Tuning a nanobody against a YhcH/YjgK/YiaL family protein

The target is a YhcH/YjgK/YiaL family protein from Flavicella. Its binding site spans several strands and neighbouring loops, mixing charged and hydrophobic side chains. The binder is a nanobody, and both chains are numbered sequentially, without an antibody numbering scheme. All structures and binding effects here are computed, and none has been measured.

Target sequence: MILDKIDNQHLYSNCHPRFKKAFDYINQTDLSEAKLGKHSIDGDEVFGILMEYNTLKEVICKSESHKKYIDIQYMVAGEENVGMTTLVNQKPTTPYNETEDFTFYTLEPLPKLKLKTGYFAIFFPDDIHQTMIQVDYPKKLRKFVIKVLKDEL

Starting nanobody: DVQLVESGGGLVNPGGSLRLSCAASGRSVSTLSFGWFRQAPGKEREFVVAILPGGETHDAVSLEGRFTISRDNAKNTVYLQINSLRPEDTAVYYCASSDSDSVESAYDEEKYQYWGQGTLVTVSS

This is the structural model for those sequences.
Amino acid sequence: MILDKIDNQHLYSNCHPRFKKAFDYINQTDLSEAKLGKHSIDGDEVFGILMEYNTLKEVICKSESHKKYIDIQYMVAGEENVGMTTLVNQKPTTPYNETEDFTFYTLEPLPKLKLKTGYFAIFFPDDIHQTMIQVDYPKKLRKFVIKVLKDEL
Amino acid sequence: DVQLVESGGGLVNPGGSLRLSCAASGRSVSTLSFGWFRQAPGKEREFVVAILPGGETHDAVSLEGRFTISRDNAKNTVYLQINSLRPEDTAVYYCASSDSDSVESAYDEEKYQYWGQGTLVTVSS
Repeated sequence: MILDKIDNQHLYSNCHPRFKKAFDYINQTDLSEAKLGKHSIDGDEVFGILMEYNTLKEVICKSESHKKYIDIQYMVAGEENVGMTTLVNQKPTTPYNETEDFTFYTLEPLPKLKLKTGYFAIFFPDDIHQTMIQVDYPKKLRKFVIKVLKDEL
Repeated sequence: DVQLVESGGGLVNPGGSLRLSCAASGRSVSTLSFGWFRQAPGKEREFVVAILPGGETHDAVSLEGRFTISRDNAKNTVYLQINSLRPEDTAVYYCASSDSDSVESAYDEEKYQYWGQGTLVTVSS
């Protein structure tokens, strides 16, 4: 798992062949004014989802992992807490959903970091992450989630 | 198989309110995600608001909280309440549903499998 300010993107752009396209899209797009929903960056290999939502109490926020895609989550405006742990032997609450590319978990409370405006997080397949968590109270935010095809093959 | 029928569109004055209905058949509304989308003349269809199976709702910030989605499980119907109507709200409003319960899928109109025919809302200028 990576959490850093967007100005440090150059430290991570070579961690995967498709990361540069993802960061370039963030740099070249006015995400504060862009259309909500899907943004095609490179077909199904790199795409983004621009969302706005209210943060929630931790107890109702889902903990999840992905197998097919790596997440780059960029906070355009606002903040949330993010819970995280490494996938080892945790039993899923539900089987892997191949159509939506997620597995859900019910876990003990996780360590939290704040994802705030101008920061990004990278979640690899072994990163169980719990997002949408309110910092102090429910608050609206704008977040861009880029899906990067893992393509280890 | 899910069928969606929108109703409640019409001509309204600026500042008025309107409630759109989306009657669903084939499956319970409690098991589906629903979204409202709108298409103004000459523009692309855009996201307005969504409700997930658990009752969680999400709306476009640019709409300033004027649009509220709700559902009535007994009537198998989803609603869109529109308040403080403005001329720029003139559009065809579409109800859509999806099997996904993912927040990310709620924003992606390509993830919605079932669509109504739309209902026209006209706000006089």

The nanobody's CDR3 loop makes most of the initial contacts, assisted by CDR2 and the framework. Every mutation is in the nanobody, and each trial is compared with the current lead, initially the starting design.

Trial 1 introduces histidine in place of Ser105 and aspartate in place of Glu110, both in CDR3, and predicted binding is essentially unchanged. Histidine keeps the hydrogen bond to target Glu100 and adds packing on target Phe102, while aspartate preserves the salt bridge to target Lys38. Neither mutation is retained.

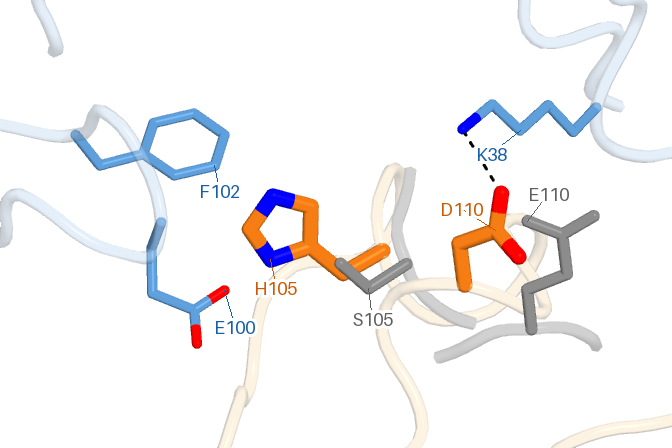
His105 and Asp110 near target Lys38, Glu100 and Phe102, with old side chains gray, new ones orange and target residues blue. Throughout, dashed lines are the polar contacts of just the one model drawn; the discussion ignores those that don't recur across predictions.

In trial 2, the predicted affinity conferred by alanine in place of Ser100 and arginine in place of Ser102, both in CDR3, exceeds that of the current lead. Alanine gives up a hydrogen bond to target Glu100. Where serine met only target Phe102, the long, positive arginine also reaches target Phe104 and forms a salt bridge with target Glu64, plausibly outweighing its proximity to target Lys147. Both mutations are carried forward.

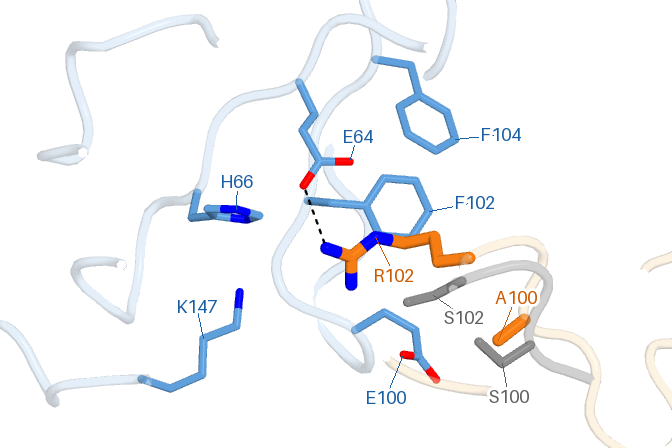
Ala100 and Arg102 with target Glu64, Glu100, Phe102 and Phe104.

Trial 3 places glutamine at His58 in CDR2 and asparagine at Asp101 in CDR3, and the variant is predicted to bind less tightly. Position 58 makes only glancing contact either way. Neutral asparagine forfeits the salt bridge to target Lys62, and its new contacts with target Glu100 and Phe102 apparently do not compensate. The lead stands.

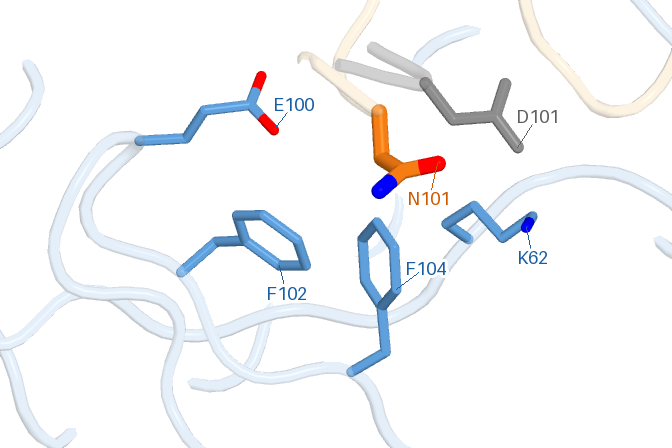
Asn101 with target Lys62, Glu100 and Phe102.

Histidine in place of Tyr107 and leucine in place of Asp108, both in CDR3, give a much better predicted binder in trial 4. Histidine loses contact with target Leu36 but still lies against target Met51 and hydrogen-bonds to the backbone of target Glu52. Leucine, like aspartate, rests on target Ile49 and Lys38, whose hydrocarbon surfaces probably suit it better. CDR2 also gains hydrogen bonds to target Asn54. The pair enters the current lead.

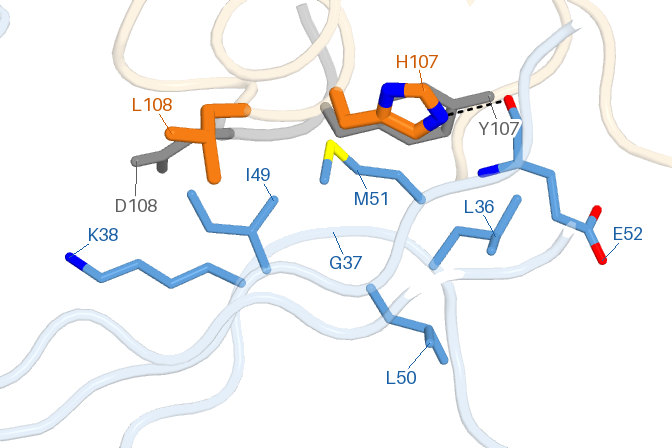
His107 and Leu108 with target Lys38, Ile49, Met51 and Glu52.

When trial 5 introduces tryptophan in place of CDR2's Asp59 and histidine in place of Leu108, predicted binding is greatly weakened. Tryptophan trades a salt bridge with target Lys140 for packing on target Tyr53 and Met132. The more polar histidine leaves target Ile49 for target Phe47, and CDR2's hydrogen bonds to target Asn54 disappear. Both mutations are discarded.

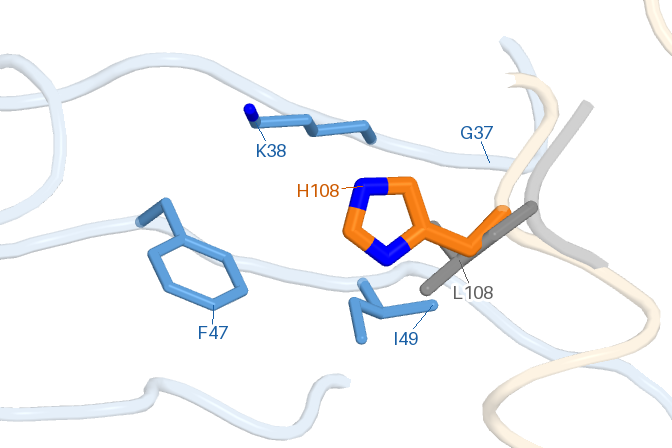
His108 with target Lys38, Phe47 and Ile49.

With glutamine in place of Arg102 and histidine in place of Ser105, predicted affinity in trial 6 trails the current lead's by far. No reliable binding arrangement emerges, so the new contacts are unknown. Since His105 was tolerated in trial 1, suspicion falls on losing arginine's salt bridges, which in the lead reach target Glu64 and Glu100. The lead is unchanged.

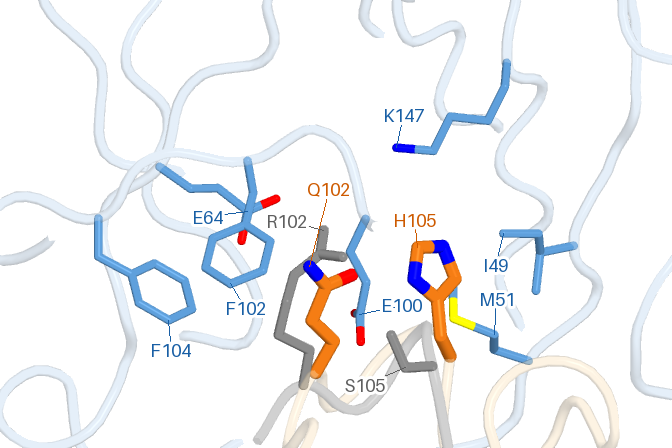
Gln102 and His105, laid onto the earlier design's pose, near target Glu64, Glu100 and Phe102.

The trial 7 variant, with tryptophan in place of CDR2's Glu56 and tyrosine in place of Glu110, is predicted to bind far less tightly and is rejected. Glu56 had rested on target Leu56, and Glu110 had paired with target Lys38. Tyrosine cannot supply that charge, but the modelled complex is too uncertain to show what either ring does.

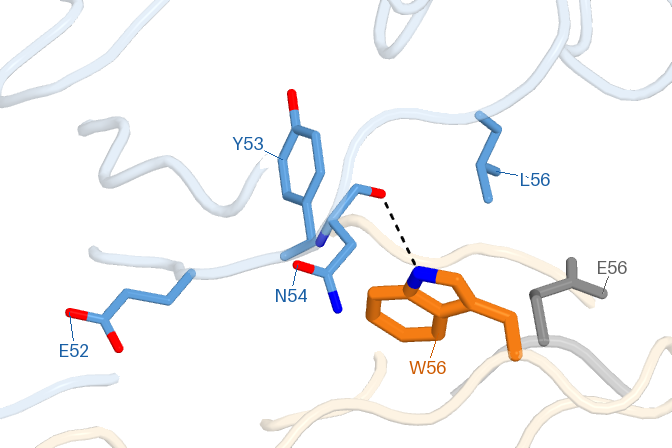
Trp56 near target Tyr53, Asn54 and Leu56.

Lysine in place of CDR2's Thr57 and valine in place of CDR3's Lys111 give a much worse predicted binder in trial 8. Position 57 loses its backbone hydrogen bond to target Asn54, and neighbouring His58 loses its bond to the same residue, suggesting a shifted loop. The short valine only grazes target Glu100, against which Lys111 had lain. Neither is kept.

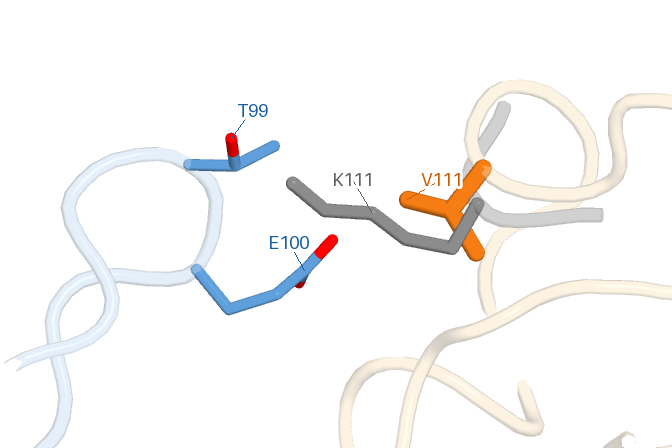
Val111 beside target Thr99 and Glu100.

When trial 9 introduces alanine in place of Arg102 and threonine in place of Ser105, predicted binding falls sharply. Alanine still touches target Phe102 but loses target Phe104 and the salt bridges to target Glu64 and Glu100. Threonine, despite its hydroxyl, loses the hydrogen bond to target Glu100. This acidic patch seems left short of partners, and the lead stands.

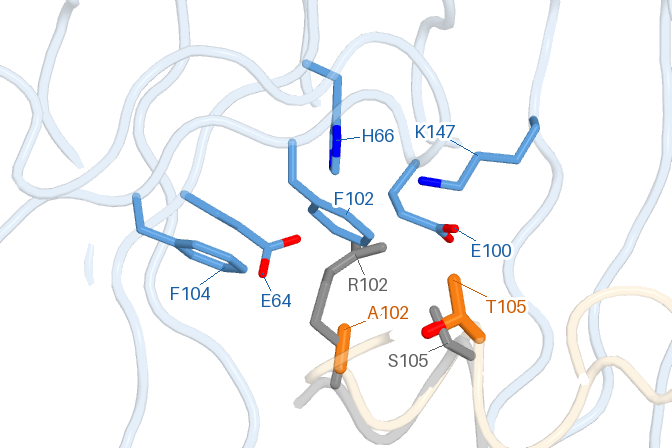
Ala102 and Thr105 with target Glu64, Glu100, Phe102 and Phe104.

In trial 10, the affinity expected from asparagine in place of Asp59 and lysine in place of Arg102 is far below the current lead's. Asparagine loses the salt bridge to target Lys140. Lysine retains the contacts with target Glu64, Phe102 and Phe104, but not target Glu100, which now pairs with the nanobody's Lys111. Arginine's broader charged group may span the two glutamates better, though either mutation could be responsible. Both are dropped.

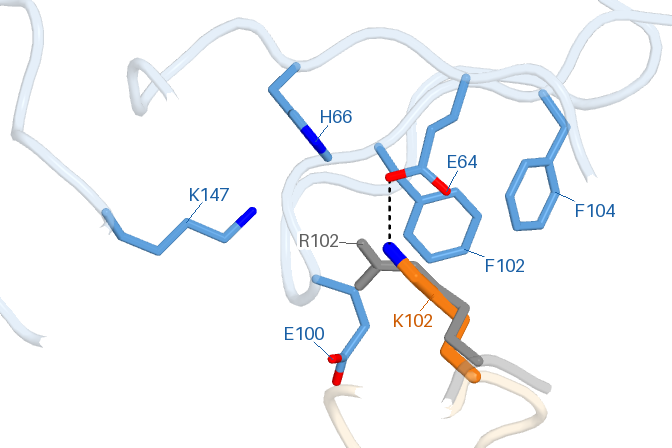
Lys102 with target Glu64, Glu100, Phe102 and Phe104.

The trial 11 variant, carrying isoleucine in place of CDR3's Glu104 and tyrosine in place of Leu108, is predicted to bind much less tightly and is set aside. Isoleucine escapes the like charges of target Glu64 and Asp71 and adds contact with target Val145, but sacrifices the salt bridge to target Lys147. Tyrosine gains a hydrogen bond to target Lys38 and packing on target Phe47, while CDR2's bonds to target Asn54 vanish. Local gains can evidently accompany distant losses.

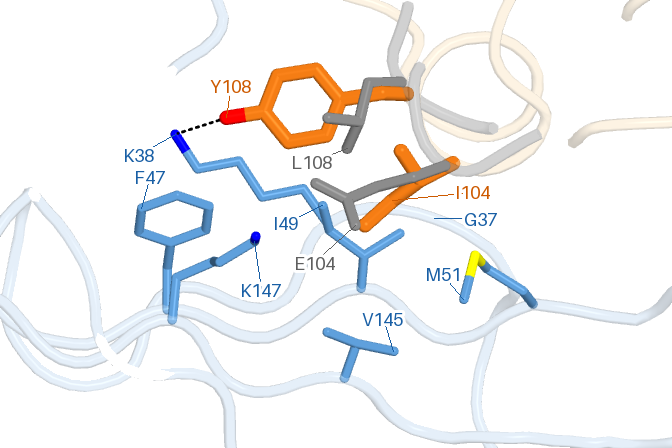
Ile104 and Tyr108 with target Lys38, Phe47, Ile49, Val145 and Lys147.

Glycine in place of His58 and serine in place of Asp101 give a worse predicted binder in trial 12. Glycine loses the packing on target Tyr53 and the hydrogen bond to the backbone of target Asn54, and adjacent CDR2 contacts loosen. Serine, like asparagine earlier, cannot form the salt bridge to target Lys62. The lead is unchanged.

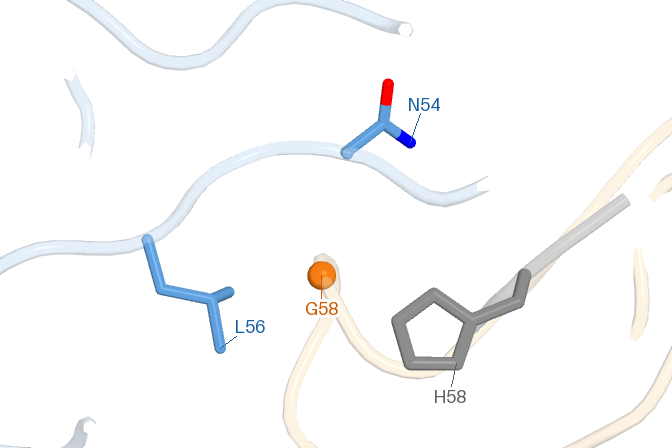
Gly58 near target Asn54 and Leu56, with the old binder laid onto the new pose.

When trial 13 introduces lysine in place of CDR2's Pro53 and isoleucine in place of CDR3's Val103, predicted binding is improved. Position 53 has no consistent target contact before or after. Isoleucine meets target Tyr53 and Met132 as valine did, perhaps filling that hydrophobic patch more fully, and the nanobody's Glu56 now reaches target Ile60. The contacts do not single out a cause. Both mutations join the current lead.

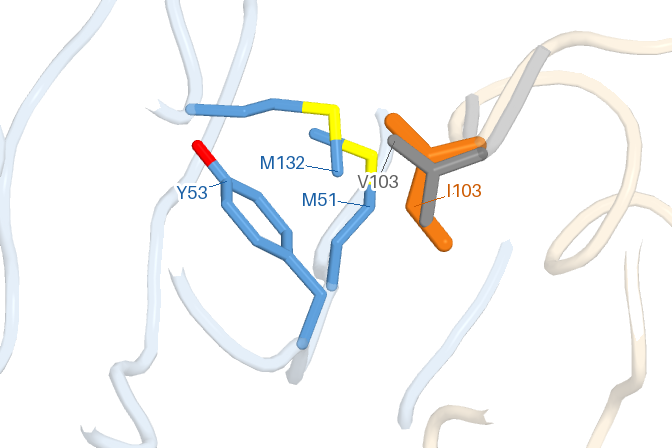
Ile103 with target Met51, Tyr53 and Met132.

With glutamate in place of Asp59 and valine in place of Ile103, predicted affinity in trial 14 trails the current lead's. The salt bridge to target Lys140 and the packing on target Tyr53 and Met132 both persist, so the contacts leave the decline unexplained. It fits a preference for isoleucine, but the longer acid may also matter. Neither is adopted.

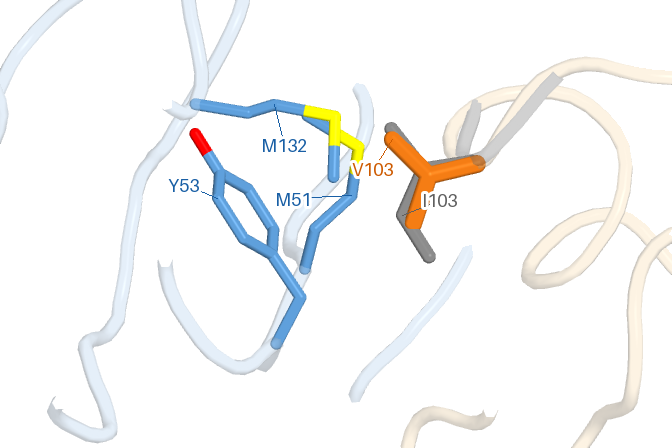
Val103 in place of isoleucine, with target Met51, Tyr53 and Met132.

The trial 15 variant, with tyrosine in place of Ser105 and valine in place of His107, is predicted to bind far less tightly. Tyrosine still hydrogen-bonds to target Glu100. Valine touches target Gly37 but loses target Met51 and the bond to the backbone of target Glu52, which its nonpolar side chain cannot offer. CDR2's bonds to target Asn54 also go, and the lead stands.

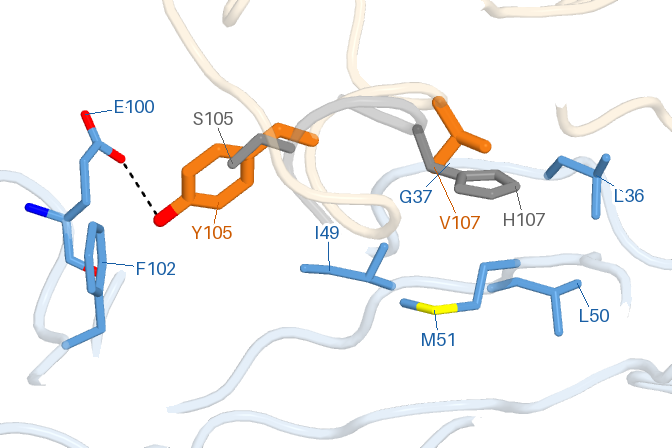
Tyr105 and Val107 with target Gly37, Met51 and Glu100.

Glutamate in place of Asp59 and phenylalanine in place of Leu108 give a much worse predicted binder in trial 16, with no dependable placement on the target. Glu59 kept its salt bridge in trial 14, so the ring may be a poor fit where leucine met target Lys38 and Ile49. Both are discarded.

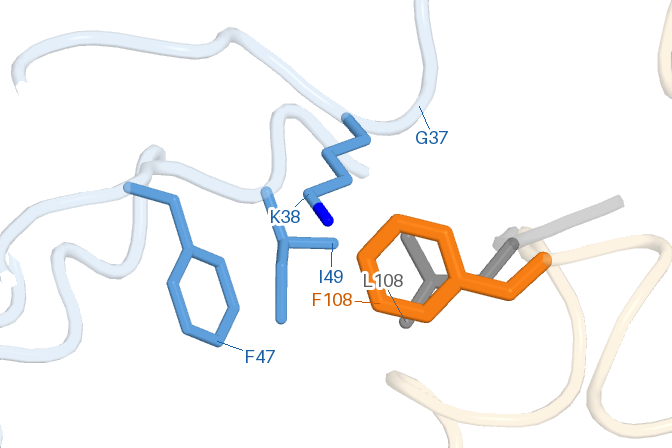
Phe108 near target Lys38, Phe47 and Ile49.

When trial 17 introduces asparagine in place of Ser105 and valine in place of Leu108, predicted binding is greatly weakened. Asparagine keeps the hydrogen bond to target Glu100, and valine still meets target Lys38 and Ile49. However, the nanobody's Arg102 loses target Glu100 and Phe104, and its Glu110 loses the salt bridge to target Lys38, suggesting that CDR3 sits differently. Neither is kept.

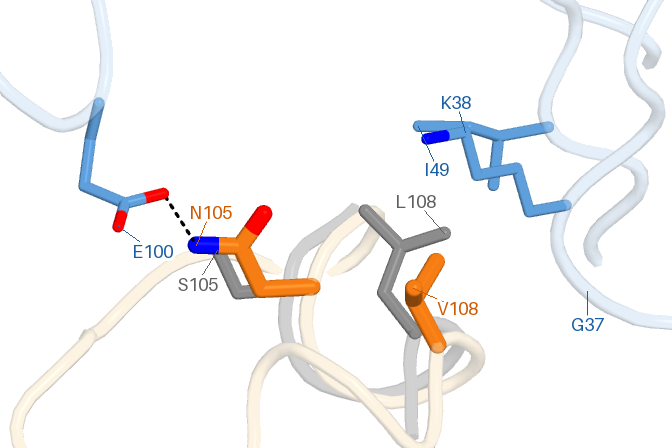
Asn105 and Val108 with target Lys38, Ile49 and Glu100.

The best design is therefore that of trial 13, predicted to bind far better than the start through a confidently modelled interface. It carries Lys53, Ala100, Arg102, Ile103, His107 and Leu108.

Final nanobody: DVQLVESGGGLVNPGGSLRLSCAASGRSVSTLSFGWFRQAPGKEREFVVAILKGGETHDAVSLEGRFTISRDNAKNTVYLQINSLRPEDTAVYYCASSDADRIESAHLEEKYQYWGQGTLVTVSS

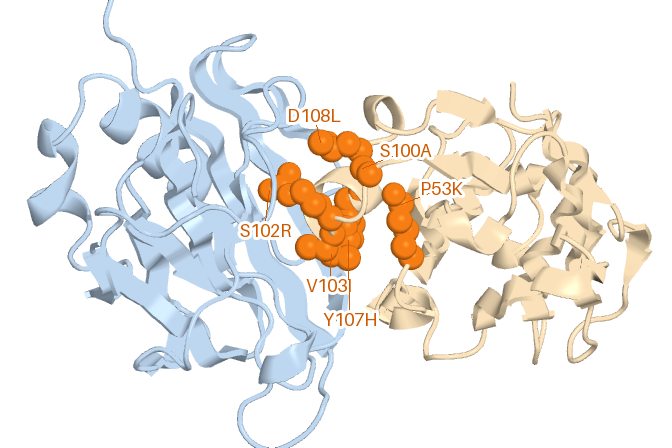
The final complex, with the target pale blue, the nanobody pale orange and side chains that differ from the start as orange spheres.

Because mutations were tested in pairs, preferences at single positions remain inferences. The predictions favor a CDR3 with arginine at 102, bridging target Glu64 and Glu100 while lying on target Phe102 and Phe104. They favor isoleucine at 103 against target Tyr53 and Met132, a hydrogen-bonding ring such as histidine at 107 beside target Met51 and Glu52, and leucine at 108 on target Lys38 and Ile49.

Around this core, the predictions favor Asp59, Asp101, Glu104 and an acid at 110, facing target Lys140, Lys62, Lys147 and Lys38 respectively. Ser105 suffices for target Glu100, and Thr57 and His58 hold CDR2 against target Asn54. The changes to avoid are neutralizing those acids, replacing Arg102, putting a ring or a shorter side chain at 108, and pulling CDR2 away from the target's backbone.